# A 64-Residue Minibinder Against an Extensin-like C-terminal Domain-Containing Protein

The target is an extensin-like C-terminal domain-containing protein, and the sequence used here may cover only part of the full protein. The binder is a minibinder of 64 residues.

Target sequence: MLSPGQTTHGASTLPHYSLFHIRGIMRTLVLLIIMTGLGWMSLPWLKQHLPPQFNPFTPLSVTDPPGWMTRLKIKRLQNDPAACLDVMRRAEQAGRVSFSQQPAIAGQCPLAQPLRVQKMGAVSLSSSFLASCPMAVAATLYVVHSSQQILQQSGTRLVGIEHVGSYACRNIYHRTQGRLSEHATADAWDITAYRLANGQRLVVSQHWQQPEEKALLLHGLWRTGCHFFGNALGPDYNTAHATHFHFGMRGAGYCR

Starting design: QPHMSKKQRKAFVAAVTIYYLFRRALLVKLARDVKPISEKIARAIRNITKIIDFFYNQFIKDLQ

A model of the two together, with the target as the first chain:
Amino acid sequence: MLSPGQTTHGASTLPHYSLFHIRGIMRTLVLLIIMTGLGWMSLPWLKQHLPPQFNPFTPLSVTDPPGWMTRLKIKRLQNDPAACLDVMRRAEQAGRVSFSQQPAIAGQCPLAQPLRVQKMGAVSLSSSFLASCPMAVAATLYVVHSSQQILQQSGTRLVGIEHVGSYACRNIYHRTQGRLSEHATADAWDITAYRLANGQRLVVSQHWQQPEEKALLLHGLWRTGCHFFGNALGPDYNTAHATHFHFGMRGAGYCR
Amino acid sequence: QPHMSKKQRKAFVAAVTIYYLFRRALLVKLARDVKPISEKIARAIRNITKIIDFFYNQFIKDLQ
């Protein structure tokens, strides 16, 4: 007589309810598997037809438009030196940049595989500069898109960039919060002025606010840095940046 | 390089959105149905849904 009261409490109802509930879960899982399979079967079409800004399967090109995909591809190059060098070689074959590989630099601020960037296509540089490969890629993207923007906004061409370089071991002794400067790893670029084909110069220290036409061009050039670098700091950030833009690889598009 | 016309872009956005919404509905339903069995698994499914939502929103923002 002990078994009847205990058997009616739950054994017959639990298996039935659990089976019906499990069948609903299983149907939903089957539908999710089917949806995943459809997505997977679309991959060959997506590889062929997606534009670069939405296509994770194509290698980065220095002409790729701004966007989160381009930023992701730049970020991935930091862990793939061979892929990064291939991007730079293709950019050079296309006439977008002139560079050479340099010997490793030892010491307090070592550089394992520095590049020396000499020219950016039709845009001359005030000097060559040492760069990490990912920084050289970001800089090339920046110059390609800045050239297009300047032509579109001003009707003249960007022909030169005046800058104070990338690699400097100076900030290792002036650590802020225990962090090394991006310049100590050649992961930042400091630009002071831009030269236009019509003889105009856009000087960061002089034209950030006045005259309006030059200020608008400079703000656009700074904003383009936000698209391709992890951080872009200008005169509004602090007084130390009153004379230049700082474009660094750290961060996810911090613009100040 | 592949390029999409304005018409192709609109059609592609619509197709991706339909696929996303249908898959999202299935994930939400699965999380709800699994919750009585395991809250830990239901929470994992909801977290996966949040991650997919983030990437979908970034993808659509950049496509437009």
């Amino acid at each position: 007589m002990l078994s009847p009261g205990q058997t009616t409490h739950g054994a017959s109802t639990l298996p039935h309810y659990s089976l019906f509930h499990i069948r609903g879960i299983m149907r939903t899982l089957v539908l999710l598997i089917i949806m995943t399979g459809l997505g997977w079967m679309s991959l060959p079409w997506l590889k062929q037809h997606l534009p670069p800004q939405f296509n994770p399967f194509t290698p980065l090109s220095v002409t790729d438009p701004p966007g989160w995909m381009t930023r992701l591809k730049i970020k991935r190059l930091q862990n793939d030196p061979a892929a990064c060098l291939d991007v730079m070689r293709r950019a050079e074959q296309a006439g977008r940049v002139s560079f050479s590989q340099q010997p490793a630099i030892a010491g307090q601020c070592p550089l394992a595989q520095p590049l020396r960037v000499q020219k950016m296509g039709a845009v001359s540089l005030s000097s060559s500069f040492l760069a990490s490969c990912p920084m050289a890629v970001a800089a090339t993207l920046y110059v390609v898109h800045s050239s297009q923007q300047i032509l579109q906004q001003s009707g003249t061409r960007l022909v030169g960039i005046e800058h104070v370089g990338s690699y400097a071991c100076r900030n290792i002794y002036h650590r802020t919060q225990g962090r090394l400067s991006e310049h100590a790893t050649a992961d930042a670029w400091d630009i002071t002025a831009y030269r236009l084909a019509n003889g105009q110069r856009l000087v960061v220290s002089q034209h950030w606010q006045q005259p309006e036409e030059k200020a608008l061009l400079l703000h656009g050039l700074w904003r383009t840095g936000c698209h391709f670098f992890g951080n872009a700091l200008g005169p509004d950030y602090n007084t130390a940046h009153a004379t230049h833009f700082h474009f660094g690889m750290r961060g996810a598009g911090y613009c100040r | 390089q592949p390029h999409m016309s304005k018409k192709q872009r609109k059609a592609f956005v619509a197709a991706v959105t339909i696929y996303y919404l249908f898959r999202r509905a299935l994930l939400v339903k699965l999380a709800r149905d699994v919750k009585p069995i395991s809250e830990k698994i239901a929470r994992a499914i909801r977290n996966i849904t949040k991650i997919i939502d983030f990437f979908y929103n970034q993808f659509i923002k950049d496509l437009q």

All structures and all binding outcomes described here are computed predictions; none has been measured.

## The starting design and how it sits

The binder places two helices and a short leading loop against a mostly greasy patch of the target. That patch has two parts: a helical stretch running from target H21 to target H49, and a loop region around target L50, P51, F54 and G67, with target W68 beside it.

Helix 1 of the binder covers the helical stretch. Binder L26, L27 and L30 lie against target T28, L29, L31 and L32. Binder F22 and Y19 meet target M35, and the Y19 side chain also hydrogen-bonds to the backbone of M35. Further along, binder D33 uses its own backbone to hydrogen-bond to target H21 and touches target I25, which binder V34 also contacts. Binder P36 and I37 reach target H21. Toward the other end, binder F12 sits against target L46 and L50, and binder M4, in the leading loop, rests on target P51.

Helix 2 handles the loop region. Binder F55 and Q58 contact target W68, while binder F59 and L63 contact target F54. Binder D62 hydrogen-bonds to W68, including its backbone. One pairing looks awkward: binder K29 lies near target R27, and both are positively charged.

Each variant below changes the working design, meaning the best design so far, which at this point is the starting design.

## I37F

This variant is expected to leave affinity about where it was, so the working design stays the same. Binder I37, in helix 1, rests on target H21. The phenylalanine keeps that contact and adds target I25. Both side chains are hydrophobic, and the extra aromatic bulk probably finds too little new surface here to matter.

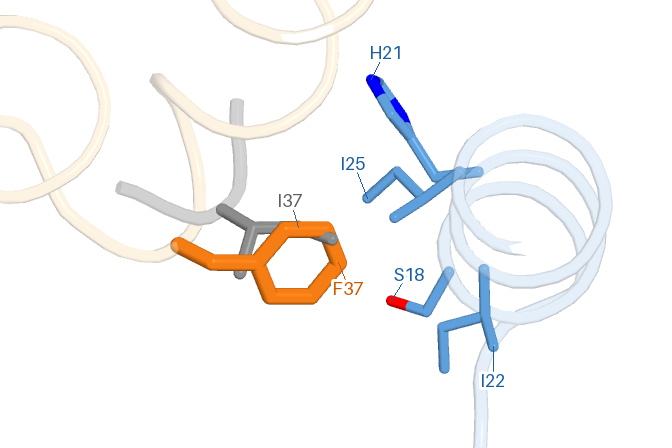
Close-up of I37F, with the old side chain in gray, the new one in orange and target residues including H21 and I25 in blue. In every panel, a dashed line is a polar contact in that particular model; the text goes by what most predictions agree on, which may be fewer bonds.

## Q1K

The predicted affinity is essentially unchanged, and the working design is kept. Binder Q1 is the first residue of the leading loop and makes only fleeting contact with target P52, T63 and D64. Lysine could in principle attract the acidic D64, yet it settles into no lasting contact. Elsewhere, binder I37 picks up target Y17, binder V34 loses target I25, and the K29–R27 clash of like charges disappears. A position this loosely engaged probably gives a new charge little to act on.

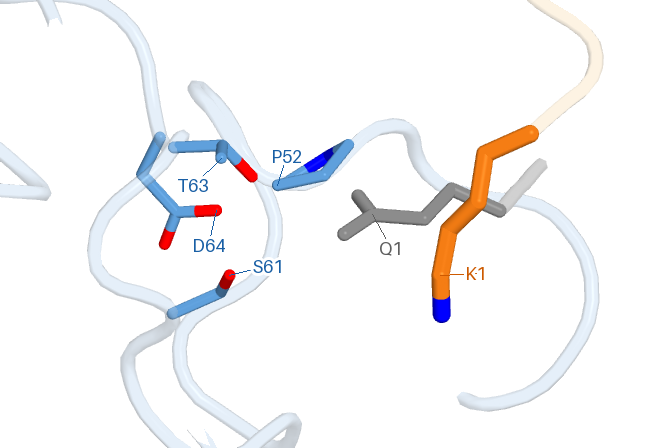
Close-up of Q1K near target residues P52, S61, T63 and D64.

## Q1S

Serine at the same position is predicted to bind about as well as glutamine, so nothing is carried forward. The short polar side chain makes no lasting contact with the target, and binder M4 also loses its hold on target P51 in this model. As with lysine, the likely reason is that the side chain at position 1 contributes little to begin with.

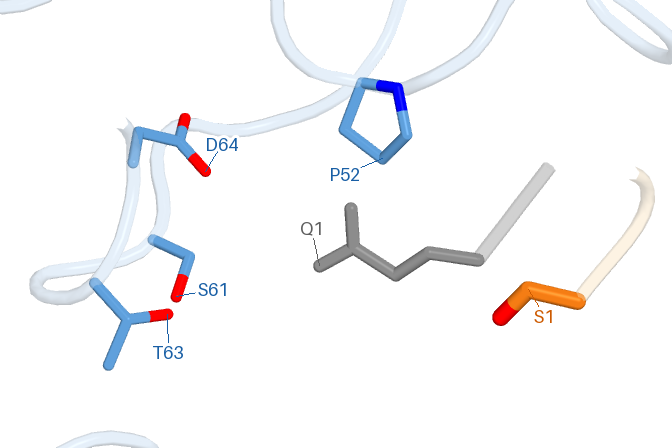
Close-up of Q1S near target residues P52, S61, T63 and D64.

## F55Y

No real difference in affinity is expected, and the working design remains as it is. Binder F55, in helix 2, lies against target W68, and tyrosine does the same. The two side chains share an aromatic ring and differ by one hydroxyl, which gains no new partner on the target. Keeping the ring is probably what keeps the prediction level.

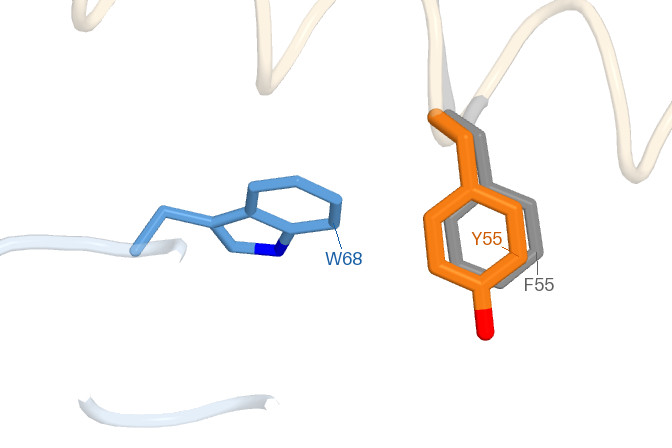
Close-up of F55Y beside target residue W68.

## L63A

This variant is a better predicted binder, and A63 becomes part of the working design. Binder L63 sits near the end of helix 2 against target F54. Alanine is much smaller but still touches F54. A smaller side chain may simply suit this spot better, though the contacts do not prove it. The like-charge approach of binder K29 to target R27 also disappears, but the same loss accompanies Q1K without any predicted gain, so it is a weak explanation.

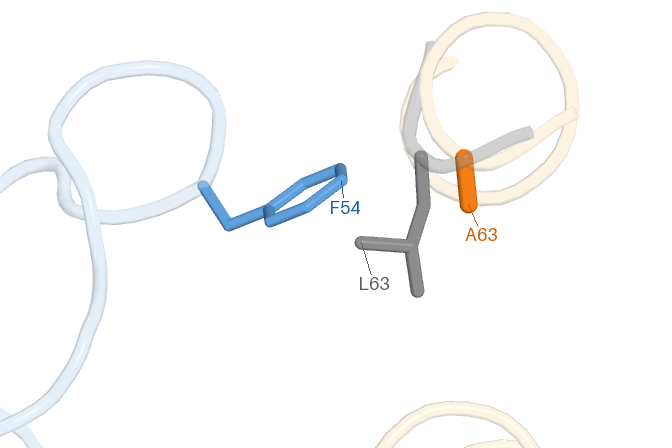
Close-up of L63A beside target residue F54.

## M4I with Q58S

Together these changes are expected to reduce affinity, and the working design, now carrying A63, is retained. Binder M4 rests on target P51, and isoleucine still does. Binder Q58, in helix 2, lies against target W68, and serine still does. The contact partners therefore do not explain the drop. Serine is much smaller than glutamine and may cover less of the tryptophan, but the pair is tested together, so neither change can be blamed alone.

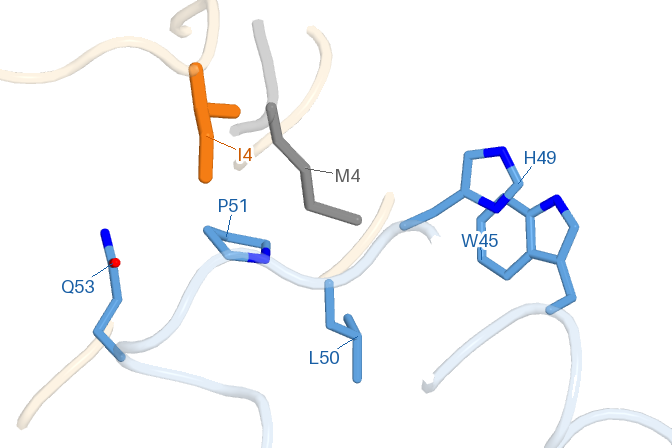
Close-up of M4I near target residues W45, H49, L50, P51 and Q53.

## Q58E

Changed on its own, position 58 yields a poorer predicted binder, and glutamine stays. The glutamate is almost the same size as the glutamine it replaces and still lies against target W68. What differs is charge: a neutral polar group becomes a negative one. The likeliest reading is that a full charge is less comfortable against the broad aromatic face of W68.

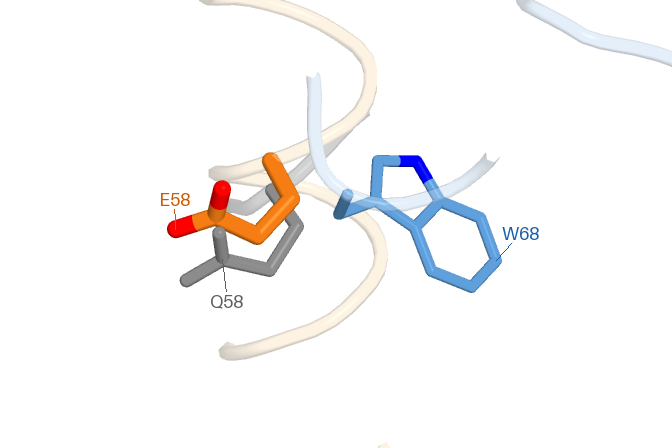
Close-up of Q58E beside target residue W68.

## A63K

Lysine here is expected to reduce affinity, so A63 is kept. In the working design, binder A63 touches target F54. The lysine makes no lasting contact with the target, although binder M4 now reaches F54 instead. A long, charged side chain probably prefers water to the greasy ring of F54, so this variant gives up a small hydrophobic contact without a replacement at the same position.

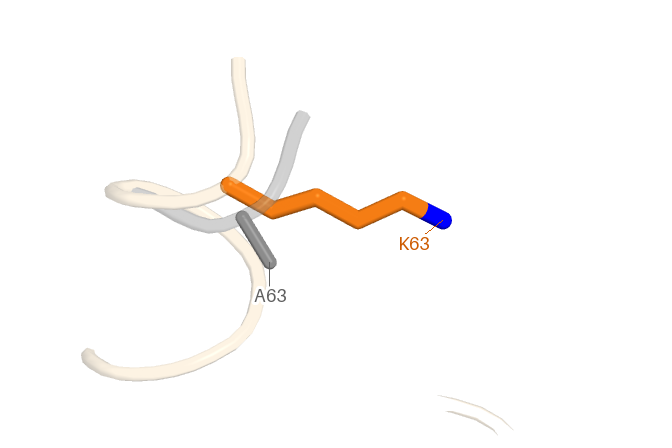
Close-up of A63K, with the old binder laid onto the new pose and no target residue close enough to be drawn.

## M4Y

This is a poorer predicted binder, and M4 remains in the working design. On paper the tyrosine looks attractive: it keeps the contact with target P51 and adds a side-chain hydrogen bond to the backbone of target H49. The contacts alone would suggest a gain, so they do not explain the result. Tyrosine's bulkier, more rigid ring may fit less easily here than methionine's flexible chain. The lesson is that one extra hydrogen bond does not guarantee a better prediction.

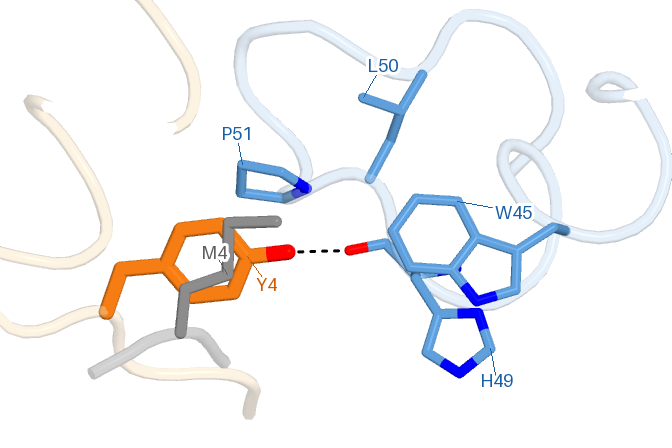
Close-up of M4Y near target residues W45, H49, L50 and P51.

## Y19K with L26Q

A large loss of affinity is predicted, and both original residues stay. In the working design, binder Y19 lies against target M35 and hydrogen-bonds to its backbone, while binder L26 nestles among target T28, L31 and L32. With both replaced, the model can no longer place the binder on the target with any confidence, so there are no new contacts to interpret. A charged and a polar side chain probably suit this hydrophobic stretch badly. How much each contributes is unknown.

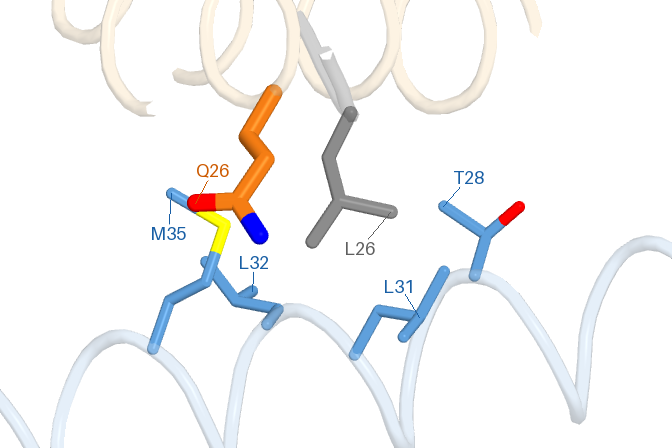
Close-up of L26Q near target residues T28, L31, L32 and M35.

## H3T with P36E

This pair is also expected to reduce affinity greatly, and the working design is unchanged. Again, the model finds no dependable placement for the binder. That is surprising from the contacts: binder H3, in the leading loop, only grazes target P51, and binder P36, in helix 1, has no lasting contact in the working design. The interface offers no clear reason for so large a drop, and the two changes are not separated. The useful warning is that residues with little target contact are not automatically free to change.

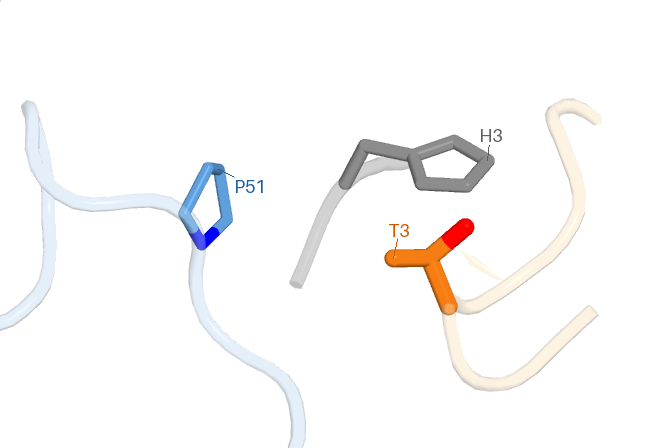
Close-up of H3T, laid onto the earlier design's pose, near target residue P51.

## F59A

Removing this ring makes a poorer predicted binder, so F59 is kept. Binder F59, in helix 2, lies against target F54. Alanine manages only slight touches on target F54 and W68. Binder D62 gains a hydrogen bond to W68, but that does not rescue the prediction. The probable cause is the loss of a large aromatic surface against F54. Position 63 faces the same target residue yet favors alanine over leucine, so side-chain size has to be judged position by position.

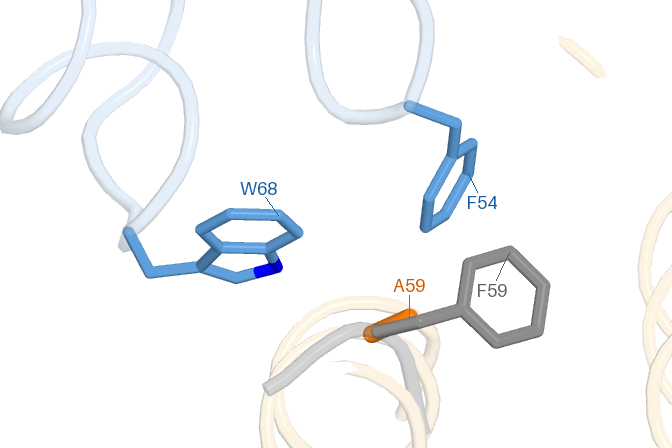
Close-up of F59A near target residues F54 and W68.

## Q1Y with D62L

Affinity is expected to fall sharply, and neither change is carried forward. Binder Y1 gains a contact with target P52, and binder L62 touches target F54, G67 and W68, so hydrophobic contact actually grows. What disappears is the hydrogen bond from the D62 side chain to the backbone of target W68, which leucine cannot make. That loss is a plausible cause, but Q1Y comes along with it and the two effects cannot be told apart.

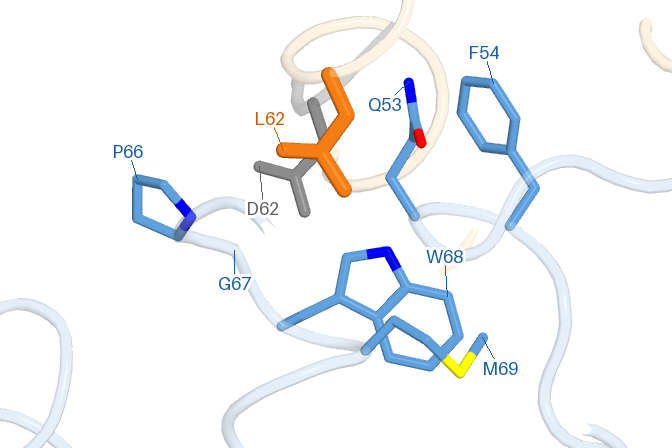
Close-up of D62L near target residues Q53, F54, P66, G67, W68 and M69.

## R9K

The prediction barely moves, and R9 stays in the working design. Binder R9, near the start of helix 1, lies along target F54, and lysine does too. Both side chains are long and positively charged, so the exchange probably changes little that the target can sense.

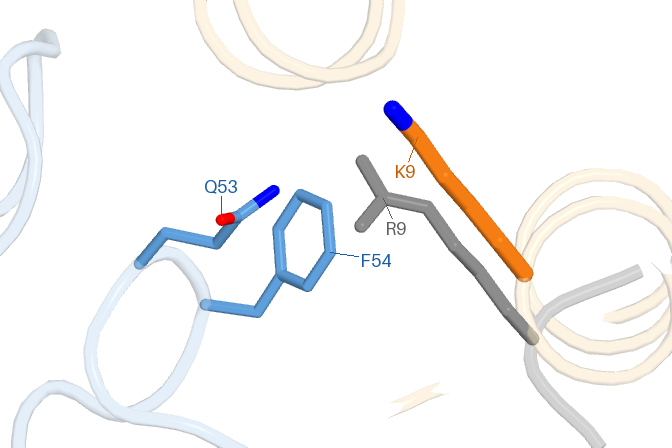
Close-up of R9K near target residues Q53 and F54.

## F22V

Affinity is expected to hold about level, and the working design keeps F22. This helix 1 residue contacts target M35, and the smaller valine still does. Since both are hydrophobic, the position seems to need a greasy side chain more than it needs an aromatic ring.

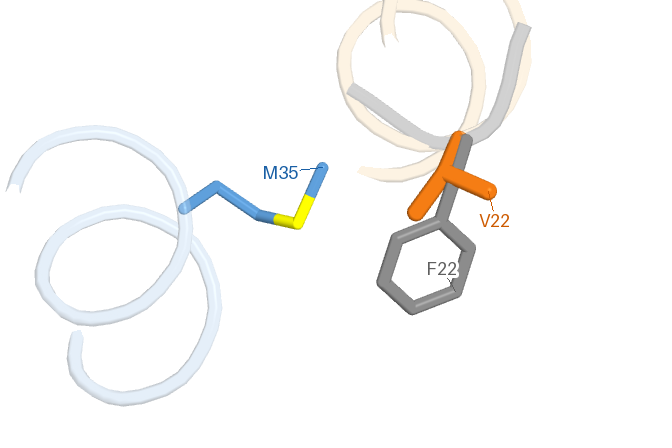
Close-up of F22V beside target residue M35.

## R9W with R23Y

This pair is expected to enhance affinity by a wide margin, and both changes join the working design alongside A63. Binder R9 touches only target F54; W9 covers both P51 and F54. Binder R23 merely brushes target L32 and M35; Y23 rests firmly on both and hydrogen-bonds to target T36. Nearby, binder M4 shifts from target P51 to W45 and H49, and binder F12 adds W45. Exchanging two charged side chains for large aromatic ones probably suits this greasy surface. The share owed to each change is not known.

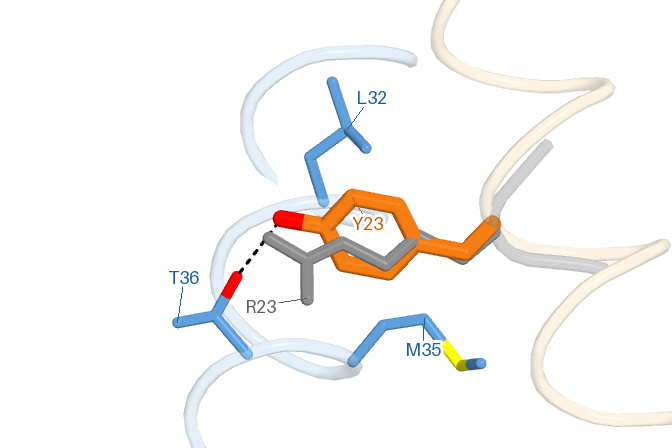
Close-up of R23Y near target residues L32, M35 and T36.

## F12L with V34L

The pair is predicted to bind about as well as the working design, which therefore stands. Binder F12 contacts target W45, L46 and L50, whereas L12 keeps only W45. Binder L34 holds target I25 just as V34 does, and binder Y19 gains target G39. All the side chains exchanged are hydrophobic, which may be why the overall prediction holds steady, although small opposing effects could be hidden within the pair.

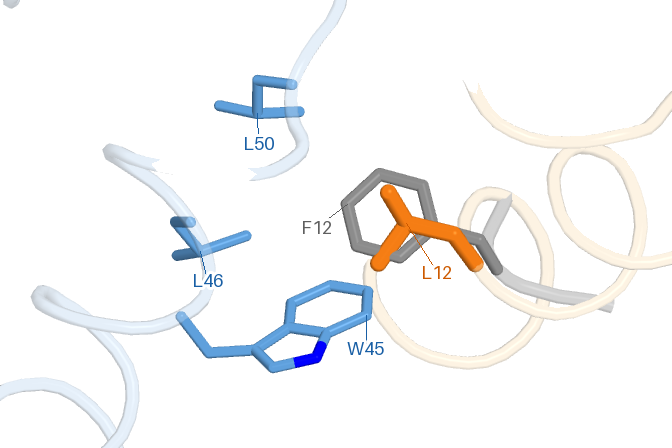
Close-up of F12L near target residues W45, L46 and L50.

## The best design

The best predicted binder carries R9W, R23Y and L63A, and is expected to bind far better than the starting design. Its modelled placement on the target is confident.

Final design: QPHMSKKQWKAFVAAVTIYYLFYRALLVKLARDVKPISEKIARAIRNITKIIDFFYNQFIKDAQ

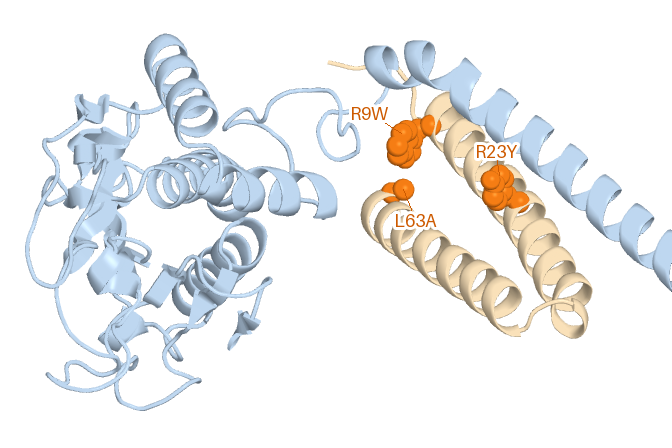
The whole final complex, with the target in pale blue, the binder in pale orange and the side chains that differ from the start as orange spheres.

## What this target wants from a binder

The predictions favor a hydrophobic helix 1 with a few well-placed polar groups. Along the target's helical stretch, binder L26, L27 and L30 cover T28, L29, L31 and L32, and Y19 and F22 meet M35. Position 22 accepts valine as well as phenylalanine. Polar replacements at 19 and 26 together are predicted to be very damaging, so both are best left hydrophobic or aromatic, though neither is tested alone.

Large aromatics at binder positions 9 and 23 are the most promising feature, reaching target P51 and F54 from one and L32, M35 and T36 from the other. Their benefit is shown only as a pair. At position 9, trading one positive charge for another changes nothing noticeable.

Around target F54 and W68, the needs are more specific. Position 59 favors phenylalanine over alanine, position 63 favors alanine over both leucine and lysine, and position 58 favors neutral glutamine over glutamate. Position 55 accepts either phenylalanine or tyrosine. Keeping the acid at 62 is sensible for its hydrogen bond to the W68 backbone, although the evidence against leucine is entangled with a second change.

In the leading loop, methionine at 4 is the safest choice: tyrosine is predicted to be worse, and isoleucine appears only in a losing pair. Position 1 tolerates lysine or serine but offers little to gain. H3 and P36 deserve caution, since changing them together is predicted to be very harmful for reasons the contacts do not reveal.

Above all, avoid placing charge against the greasy surface without a clear partner, and do not judge a change by its contact list alone.